# Minibinder replacements against a Neptunomonas DUF4288 protein

The target is a DUF4288 domain-containing protein from Neptunomonas.

Target sequence: MNSLYRYLHVIAYQEQEGLPSVVKVSSADHSYEDAGTNVTCTASRYEFSDGAIICCTEESDDDENDALCAEYWLTYRVLEHPENVIEPAMKQFTNRCQQAFWLKMQAVSR

Starting binder: MEVQLSDKVKADVEELEIKDGVTYEIIVWVPETKENLLYIEISGGVASIYTADDPDEPYYQLPIGEVDEETLKEILKEALEIAREVYGL

Co-folded model of the target and the binder:
């Protein structure tokens, strides 16, 4: 069993110590305007050296946010598991600052 | 799932299906400023509450039985009290 945290840490920081590496990244932009509101939508697929595939979907509404902690509904989802199953298979954050906080709280105590 | 704890403080509650590990993760934060205050994990019948500046040692631990609606409300009530005590919120 593999922890999703370790894969997200690799995606965020690209540092490695015997962990699977990212071997391919592809992205698609599905941004659109809905009733006068701009919705930025990007899906990125991260393929790992162990066969894992993780998709990160980012959505934001431009109406209310600065760039750093803007509301970016971030969803990480495992599309393909490696030989050992990744748990949890999905994790969500309401912005990039929350993701950074979560990673900080995981890396030090676990 | 988002839960409003007070006028200024929310909790994001996420259930994890991890056997023998963390079963819920909760982040307590201030939406207006995006400031993250507390991290809470529920594992092995214990809710452990961490403050943002000390990820190594829980600020408070609350023994619980089963995780249900009532025990989650108790955990969130404690979290709000800690946010008030530690951050003045």
């Amino acid at each position: 069993m593999n922890s999703l945290y370790r894969y997200l840490h690799v995606i965020a920081y690209q540092e490695q110590e015997g962990l699977p590496s990212v071997v391919k990244v592809s992205s698609a932009d599905h941004s659109y305007e809905d009733a006068g509101t701009n919705v930025t939508c990007t899906a990125s697929r991260y393929e790992f050296s162990d066969g894992a595939i993780i998709c990160c979907t980012e959505e934001s509404d431009d109406d209310e946010n600065d760039a750093l902690c803007a509301e970016y509904w971030l969803t990480y989802r495992v599309l393909e598991h490696p030989e050992n199953v990744i748990e949890p298979a999905m994790k969500q954050f309401t912005n990039r600052c929350q993701q950074a906080f979560w990673l900080k709280m995981q890396a030090v105590s676990r | 799932m988002e839960v409003q704890l007070s006028d200024k403080v929310k909790a994001d509650v996420e259930e994890l299906e991890i056997k023998d590990g963390v079963t819920y993760e909760i982040i307590v934060w201030v939406p207006e400023t995006k400031e993250n205050l507390l991290y809470i994990e529920i594992s092995g019948g214990v809710a452990s509450i961490y403050t943002a500046d000390d990820p190594d040692e829980p600020y408070y631990q609350l023994p619980i039985g089963e995780v249900d609606e009532e025990t989650l409300k108790e955990i969130l009530k404690e979290a709000l009290e800690i946010a008030r005590e530690v951050y003045g919120l």

All structures and effects described here are predictions from models, and none has been checked by experiment.

## 1. Glu25→Gly + Tyr39→Met

With Glu25→Gly in the binder's third strand and Tyr39→Met in its fourth, the mutant ranks far worse than the starting design. Glu25 forms a salt bridge with target Lys91, and both hydrogen-bonds to and rests against target Trp102. Tyr39 lies against target Phe101, Met105 and Arg110 and hydrogen-bonds to Gln106. The mutant has no reliable docking arrangement. Glycine removes the carboxylate and may loosen the strand, while methionine lacks the ring and hydroxyl, so either could contribute.

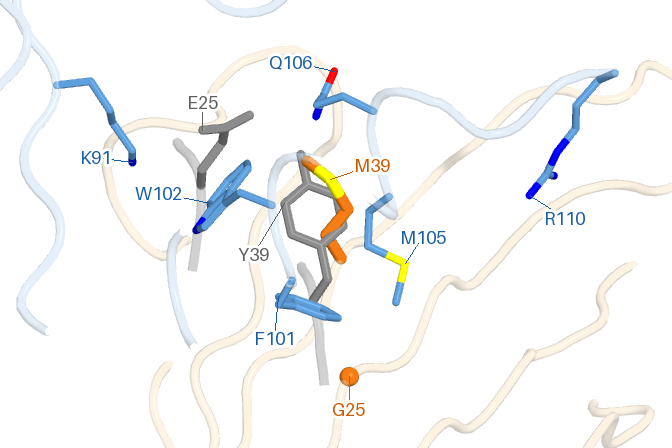
Glu25→Gly + Tyr39→Met near target Lys91, Phe101, Trp102 and Met105, with old side chains in gray, new ones in orange and target residues in blue. Only one of the repeated predictions is pictured each time, with dashes for its possible hydrogen bonds; the text follows the consensus of the predictions, so the two can differ.

## 2. Glu14→Gln

Glu14→Gln, in the second strand, gives a better predicted binder and becomes the current lead. Glutamine gives up the salt bridge to target Lys91, but still lies against that residue, keeps the hydrogen bond to the backbone of target Gln92, and now packs against Gln92 as well. Elsewhere, binder Glu25 stops resting on target Trp102. Reach and hydrogen bonding seem to matter more here than charge, and a neutral amide may be cheaper to bury.

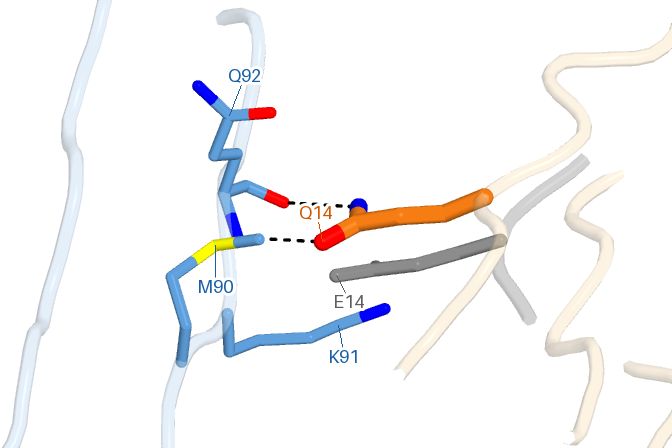
Glu14→Gln beside target Met90, Lys91 and Gln92.

## 3. Tyr39→Leu + Asp56→Gly

Together, Tyr39→Leu and the loop replacement Asp56→Gly have a positive predicted effect, and both are carried forward. Leucine keeps the nonpolar contact with target Phe101 and Met105. The tyrosine's hydrogen bond to target Gln106 goes, but binder Glu41 now supplies one. Position 56 only grazes the target before and after. Binder Ile18 gains contact with target Glu87, while binder Tyr50 and Ala52 leave target Met105 and Phe101, respectively. A compact hydrophobic residue may suit this helix face, though the glycine could share the credit.

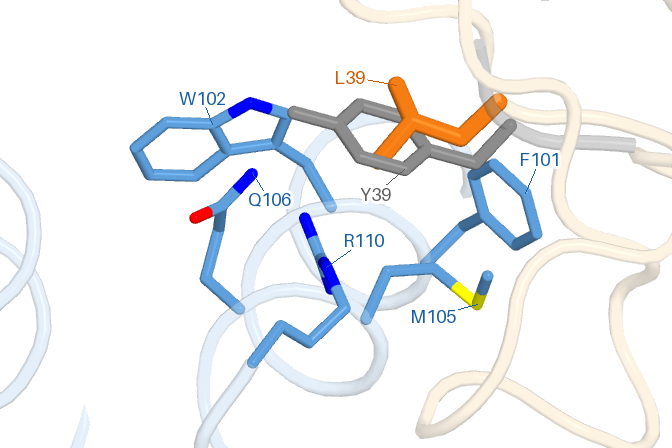
Tyr39→Leu among target Phe101, Trp102, Met105, Gln106 and Arg110.

## 4. Asn36→Ser + Pro55→Ile

The mutant carrying Asn36→Ser + Pro55→Ile is a far poorer predicted binder than the current lead. In the fourth strand, serine touches target Phe101 as asparagine does. In the loop, isoleucine retains proline's contacts with target Met105 and Val108 and adds Lys104, but the backbone hydrogen bond to target Arg110 disappears. Binder Tyr50 also loses its bond to Arg110 and settles against Met105. Proline's rigidity may hold this region in place, although the serine's part is unresolved.

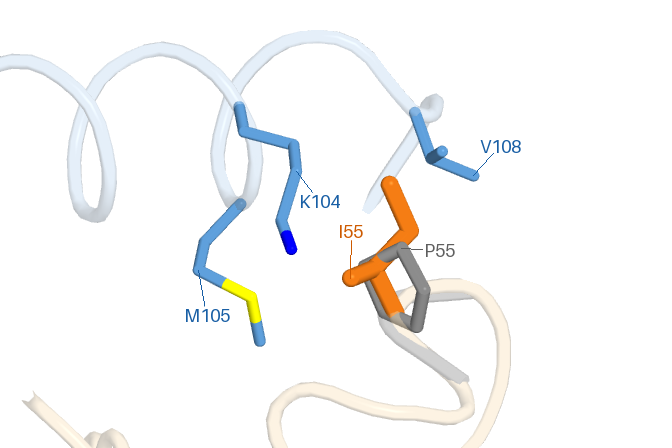
Pro55→Ile next to target Lys104, Met105 and Val108.

## 5. Ile18→Thr

Ile18→Thr ranks about level with the current lead and is not kept. This loop isoleucine leans on target Glu87, which the smaller, more polar threonine only brushes. That contact appears to contribute little.

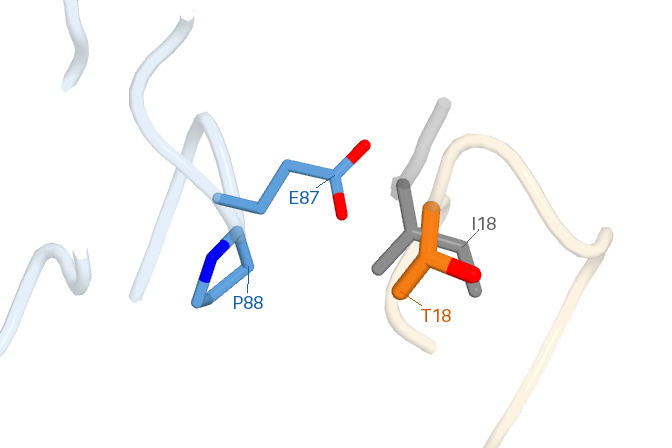
Ile18→Thr near target Glu87 and Pro88.

## 6. Gln14→Glu + Leu16→Lys

The predicted effect of Gln14→Glu + Leu16→Lys, both in the second strand, is strongly negative. No dependable complex emerges to compare with the current lead, where Gln14 engages target Lys91 and Gln92 and Leu16 covers target Pro88. Because the starting design docks with Glu14, suspicion falls mainly on the lysine, which puts a charge where a nonpolar side chain meets the proline ring.

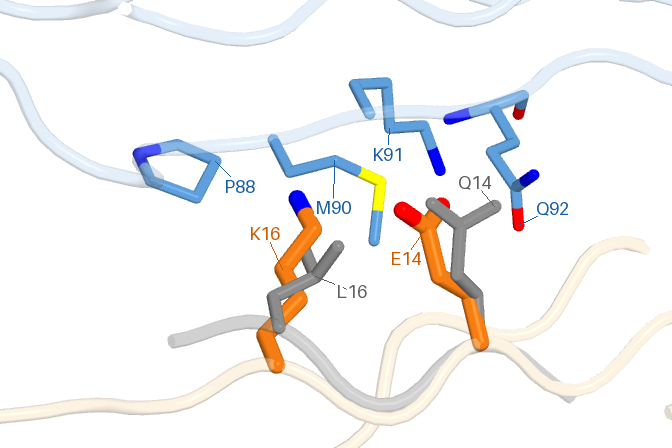
Gln14→Glu + Leu16→Lys overlaid on the earlier design's pose, with target Pro88, Met90, Lys91 and Gln92.

## 7. Thr51→Glu

Thr51→Glu, in the fifth strand, ranks far worse, and its placement on the target becomes uncertain. Threonine makes only glancing contact with target Met105, too little to explain the loss. Glutamate may bring charge too near that nonpolar residue, or the strand may depend on threonine's branched side chain.

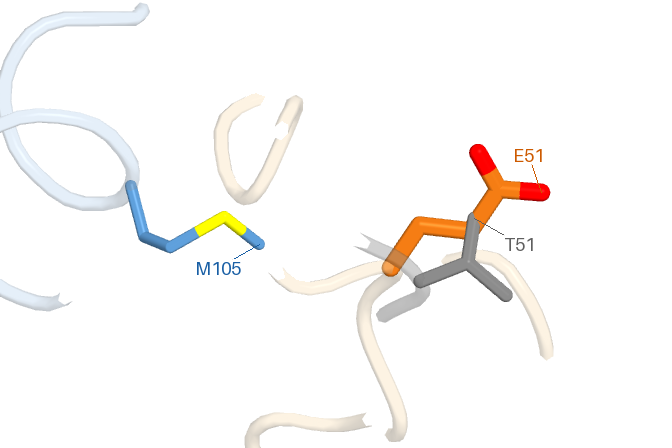
Thr51→Glu overlaid on the earlier design's pose, near target Met105.

## 8. Gln14→Ser

Gln14→Ser makes a much poorer predicted binder, with no trustworthy docking. Serine can hydrogen-bond, but is probably too short to lie along target Lys91 and Gln92 and reach the Gln92 backbone. Glutamine and glutamate both have that length, which suggests that polarity alone is not enough.

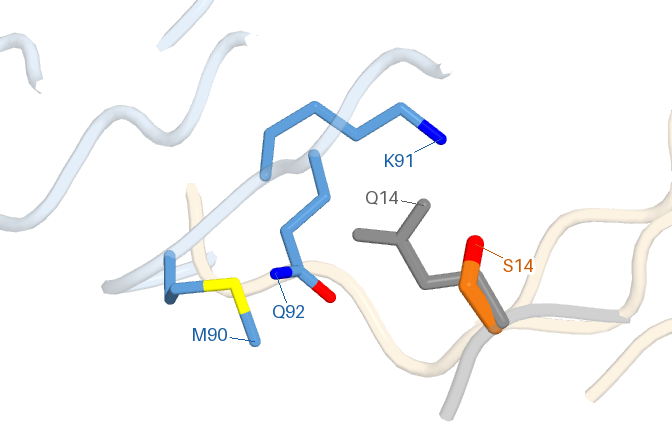
Gln14→Ser overlaid on the earlier design's pose, with target Met90, Lys91 and Gln92.

## 9. Gly44→Asp

The predicted effect of Gly44→Asp is essentially neutral, so the current lead stands. Neither residue at this loop position makes lasting contact with the target. Binder Ile18 loses its contact with target Glu87, again suggesting that it is dispensable.

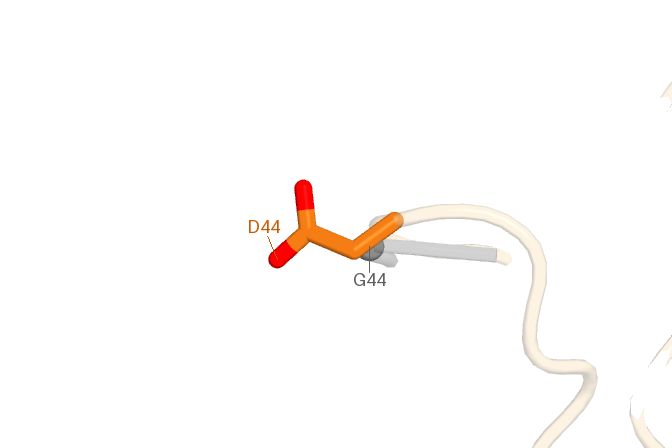
Gly44→Asp, with no target residue close enough to be drawn.

## 10. Ile27→Val + Pro55→Trp

Combining Ile27→Val with Pro55→Trp gives a mutant that ranks far worse. In the third strand, valine still meets target Gln98 but no longer reaches Phe101. Tryptophan behaves like the earlier isoleucine at position 55, touching target Lys104, Met105 and Val108 without the backbone bond to Arg110.

Binder Tyr50 again trades its bond to Arg110 for contact with Met105. Binder Ala52 loses its backbone bond to target Lys104, and binder Ile18 leaves target Glu87. The repeated pattern suggests that proline organizes this loop, but the shortened side chain at 27 may also be costly.

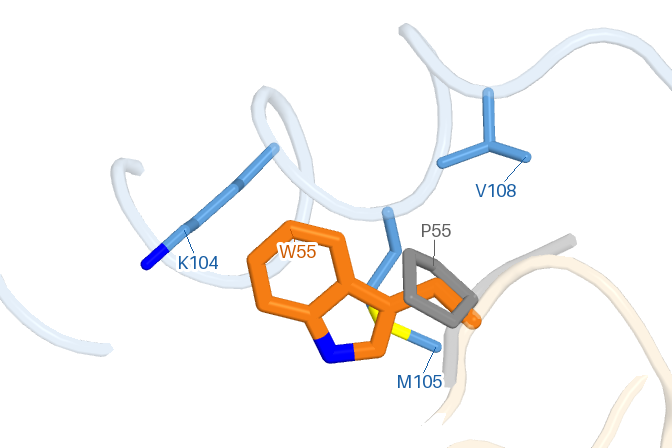
Pro55→Trp against target Lys104, Met105 and Val108.

## 11. Lys19→Ser + Trp29→Phe

Lys19→Ser + Trp29→Phe ranks better, and this mutant takes over as the current lead. Loop residue 19 already hydrogen-bonds to target Glu87 through its backbone. Serine keeps that bond and adds one from its hydroxyl, a short donor well suited to a nearby carboxylate. Position 29, in the third strand, has no persistent target contact with either ring. The new bond is the visible explanation, though phenylalanine could help through the binder's fold.

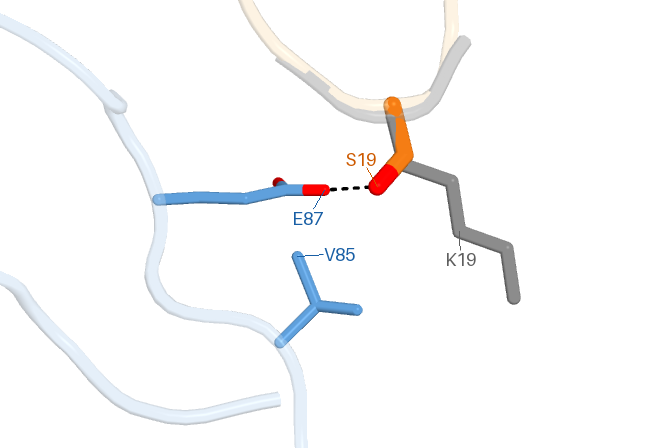
Lys19→Ser beside target Val85 and Glu87.

## 12. Asp12→Gly + Glu41→Gln

With Asp12→Gly in the second strand and Glu41→Gln in the fourth, the design is a poorer predicted binder. Glycine forfeits the hydrogen bond to target Gln98. Glutamine loses the bond to target Gln106 and reduces the salt bridge with target Arg110 to a hydrogen bond. Unlike at position 14, neutralizing this glutamate brings no new packing, but its cost cannot be separated from that of the glycine.

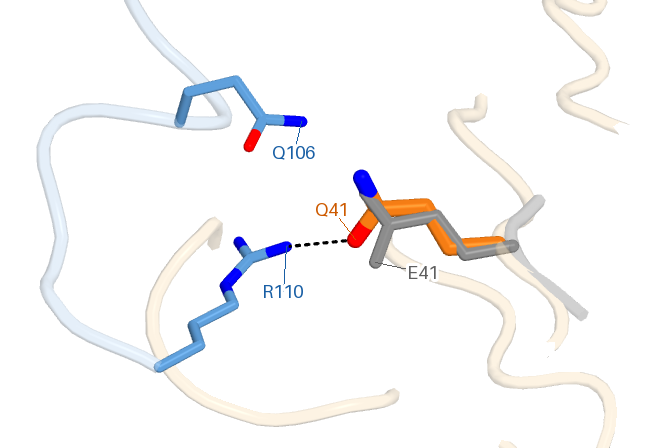
Glu41→Gln near target Gln106 and Arg110.

## 13. Leu16→Ala + Glu25→Pro

Leu16→Ala + Glu25→Pro has a large negative predicted effect and leaves no credible bound arrangement. Alanine offers much less surface to target Pro88. Proline cannot reproduce glutamate's salt bridge to target Lys91 or its hydrogen bond to Trp102, and, lacking a backbone NH, it may also disrupt the binder's sheet. Either replacement could be responsible.

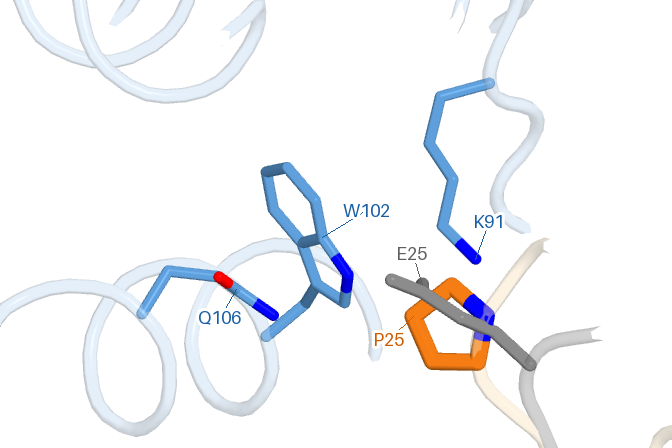
Glu25→Pro overlaid on the earlier design's pose, with target Lys91, Trp102 and Gln106.

## 14. Gln14→Pro + Lys34→Arg

The Gln14→Pro + Lys34→Arg mutant ranks far below the current lead, and the model cannot place it with confidence. Proline removes the side chain that engages target Lys91 and Gln92 and is likely to distort the strand. Arginine preserves the charge and much of the length of Lys34, a fourth-strand residue resting on target Cys69. Given the result with serine at 14, proline is the likelier cause.

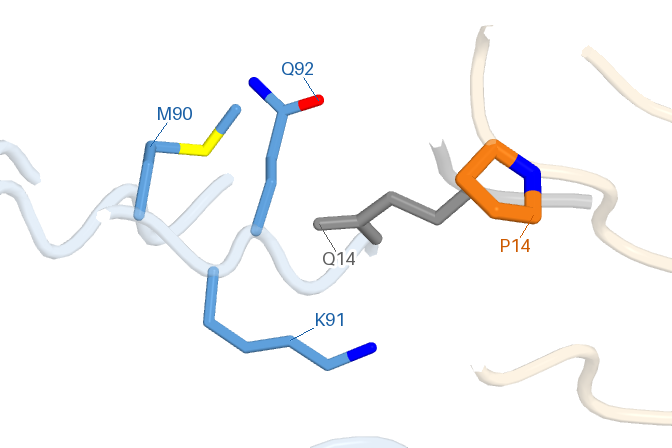
Gln14→Pro overlaid on the earlier design's pose, with target Met90, Lys91 and Gln92.

## 15. Ser19→Gly + Glu25→Met

Ser19→Gly + Glu25→Met yields a far poorer predicted binder without a well-defined docking. Glycine drops the hydroxyl that bonds to target Glu87. Methionine has roughly glutamate's reach but no carboxylate for target Lys91 and Trp102. Earlier designs dock without a serine at 19, which points toward position 25, although glycine could also loosen the loop.

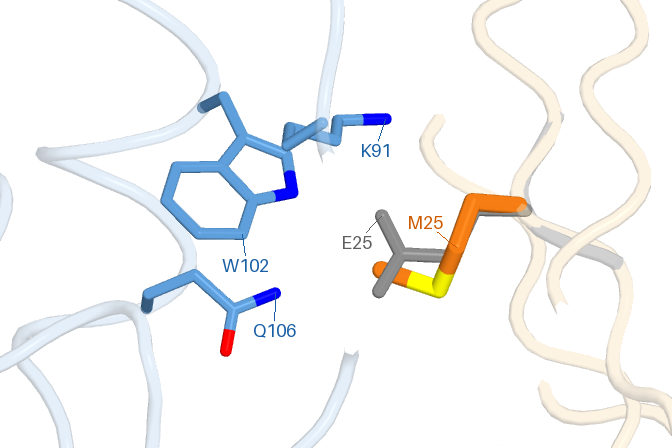
Glu25→Met overlaid on the earlier design's pose, with target Lys91, Trp102 and Gln106.

## 16. Leu16→Arg + Lys34→Glu

For Leu16→Arg + Lys34→Glu, the predicted effect is sharply negative, and no convincing complex forms. Arginine, like lysine before it, puts a long cationic side chain at the nonpolar contact with target Pro88, not far from the positively charged target Lys91. That is a plausible mismatch, but the charge reversal beside target Cys69 may contribute too.

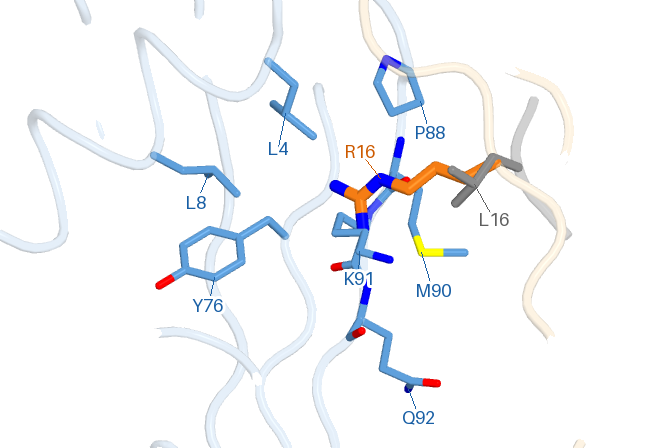
Leu16→Arg overlaid on the earlier design's pose, with target residues including Tyr76, Pro88, Met90 and Lys91.

## 17. Ile18→Lys + Tyr50→Arg

Introducing Ile18→Lys + Tyr50→Arg makes the design rank much worse, and it docks in a different way. In the current lead, Ile18 rests on target Pro88 and the fifth-strand Tyr50 lies against target Arg110. Lysine holds no consistent contact, and the new arginine sits against target Phe101. Repulsion from Arg110 could drive the shift, although neither replacement is tested alone.

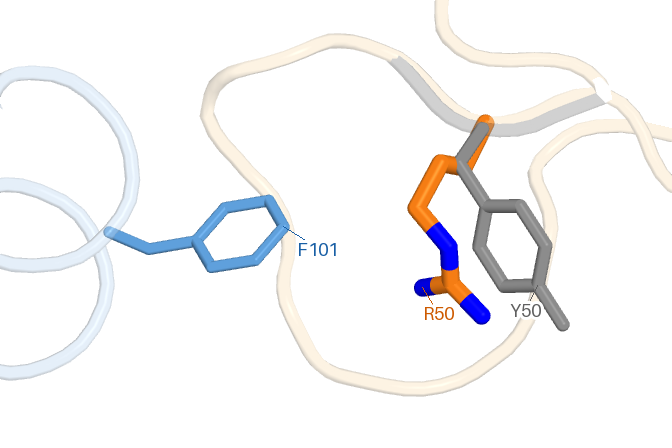
Tyr50→Arg near target Phe101, with the old binder overlaid on the new pose.

## 18. Leu16→Met + Leu39→Tyr

Leu16→Met + Leu39→Tyr ranks worse and is not adopted. Methionine maintains the contact with target Pro88, consistent with a need for nonpolar bulk there. Tyrosine keeps target Phe101 and Met105, adds Trp102 and regains its hydrogen bond to Gln106. However, binder Glu41 loses its own bond to Gln106, and binder Tyr50 returns to Met105. This partly reverses the changes in mutant 3 and hints that Tyr39 competes with Glu41, though the methionine may share the cost.

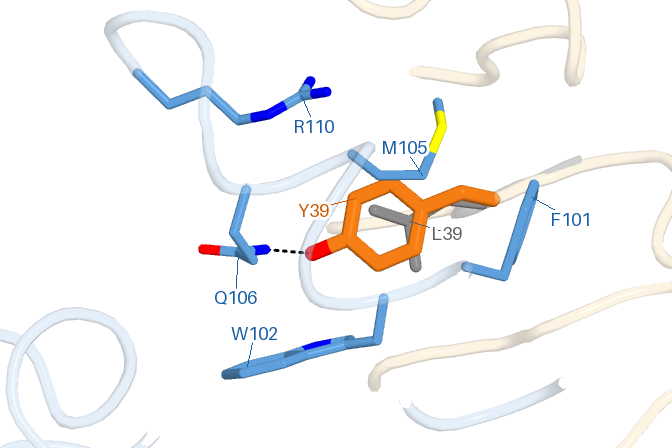
Leu39→Tyr among target Phe101, Trp102, Met105, Gln106 and Arg110.

## The resulting design

The best design is mutant 11, which carries Glu14→Gln, Lys19→Ser, Trp29→Phe, Tyr39→Leu and Asp56→Gly. It is a far better predicted binder than the starting design, and its interface is modelled with confidence.

Final binder: MEVQLSDKVKADVQELEISDGVTYEIIVFVPETKENLLLIEISGGVASIYTADDPGEPYYQLPIGEVDEETLKEILKEALEIAREVYGL

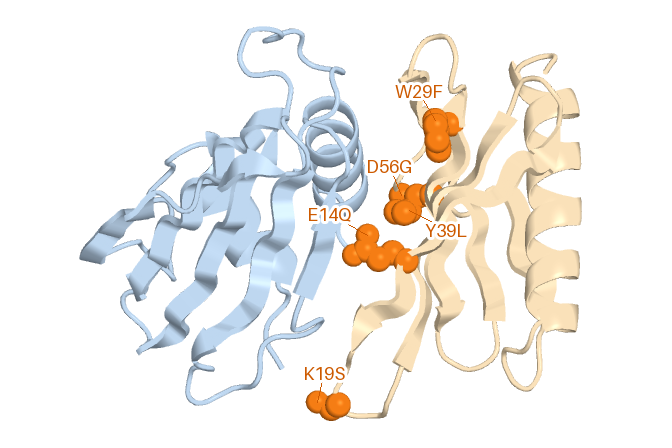
The whole final complex, with the target in pale blue, the binder in pale orange and side chains that differ from the start as orange spheres.

## What the predictions favor

Along target residues 87 to 92, the predictions favor a small hydrogen-bond donor at binder position 19 for Glu87, a sizeable nonpolar residue such as Leu16 over Pro88, and Gln14 against Lys91 and Gln92. Position 14 has the clearest evidence: glutamine outranks glutamate, and serine is far worse than glutamine. The carboxylate of binder Glu25 links target Lys91 and Trp102, and every mutant lacking it loses reliable docking, though each has another replacement too.

On the target helix, the favored design covers Phe101 and Met105 with nonpolar side chains, chiefly binder Ile27, Leu39 and Pro55. Around them, binder Asp12 pairs with target Gln98, Glu41 with Gln106 and Arg110, and Tyr50 with Arg110. Binder Thr51 is worth keeping despite its marginal contact, while Thr18 and Asp44 are tolerated without benefit.

The predictions argue against glutamate at 51 and, on the weaker evidence of paired replacements, against positive charge at 16 or 50, proline or glycine in the contacting strands, and bulky substitutes for Pro55. Extra contacts at 39 or 55 come with poorer rankings when neighboring hydrogen bonds are lost, so each replacement is best judged with its surroundings.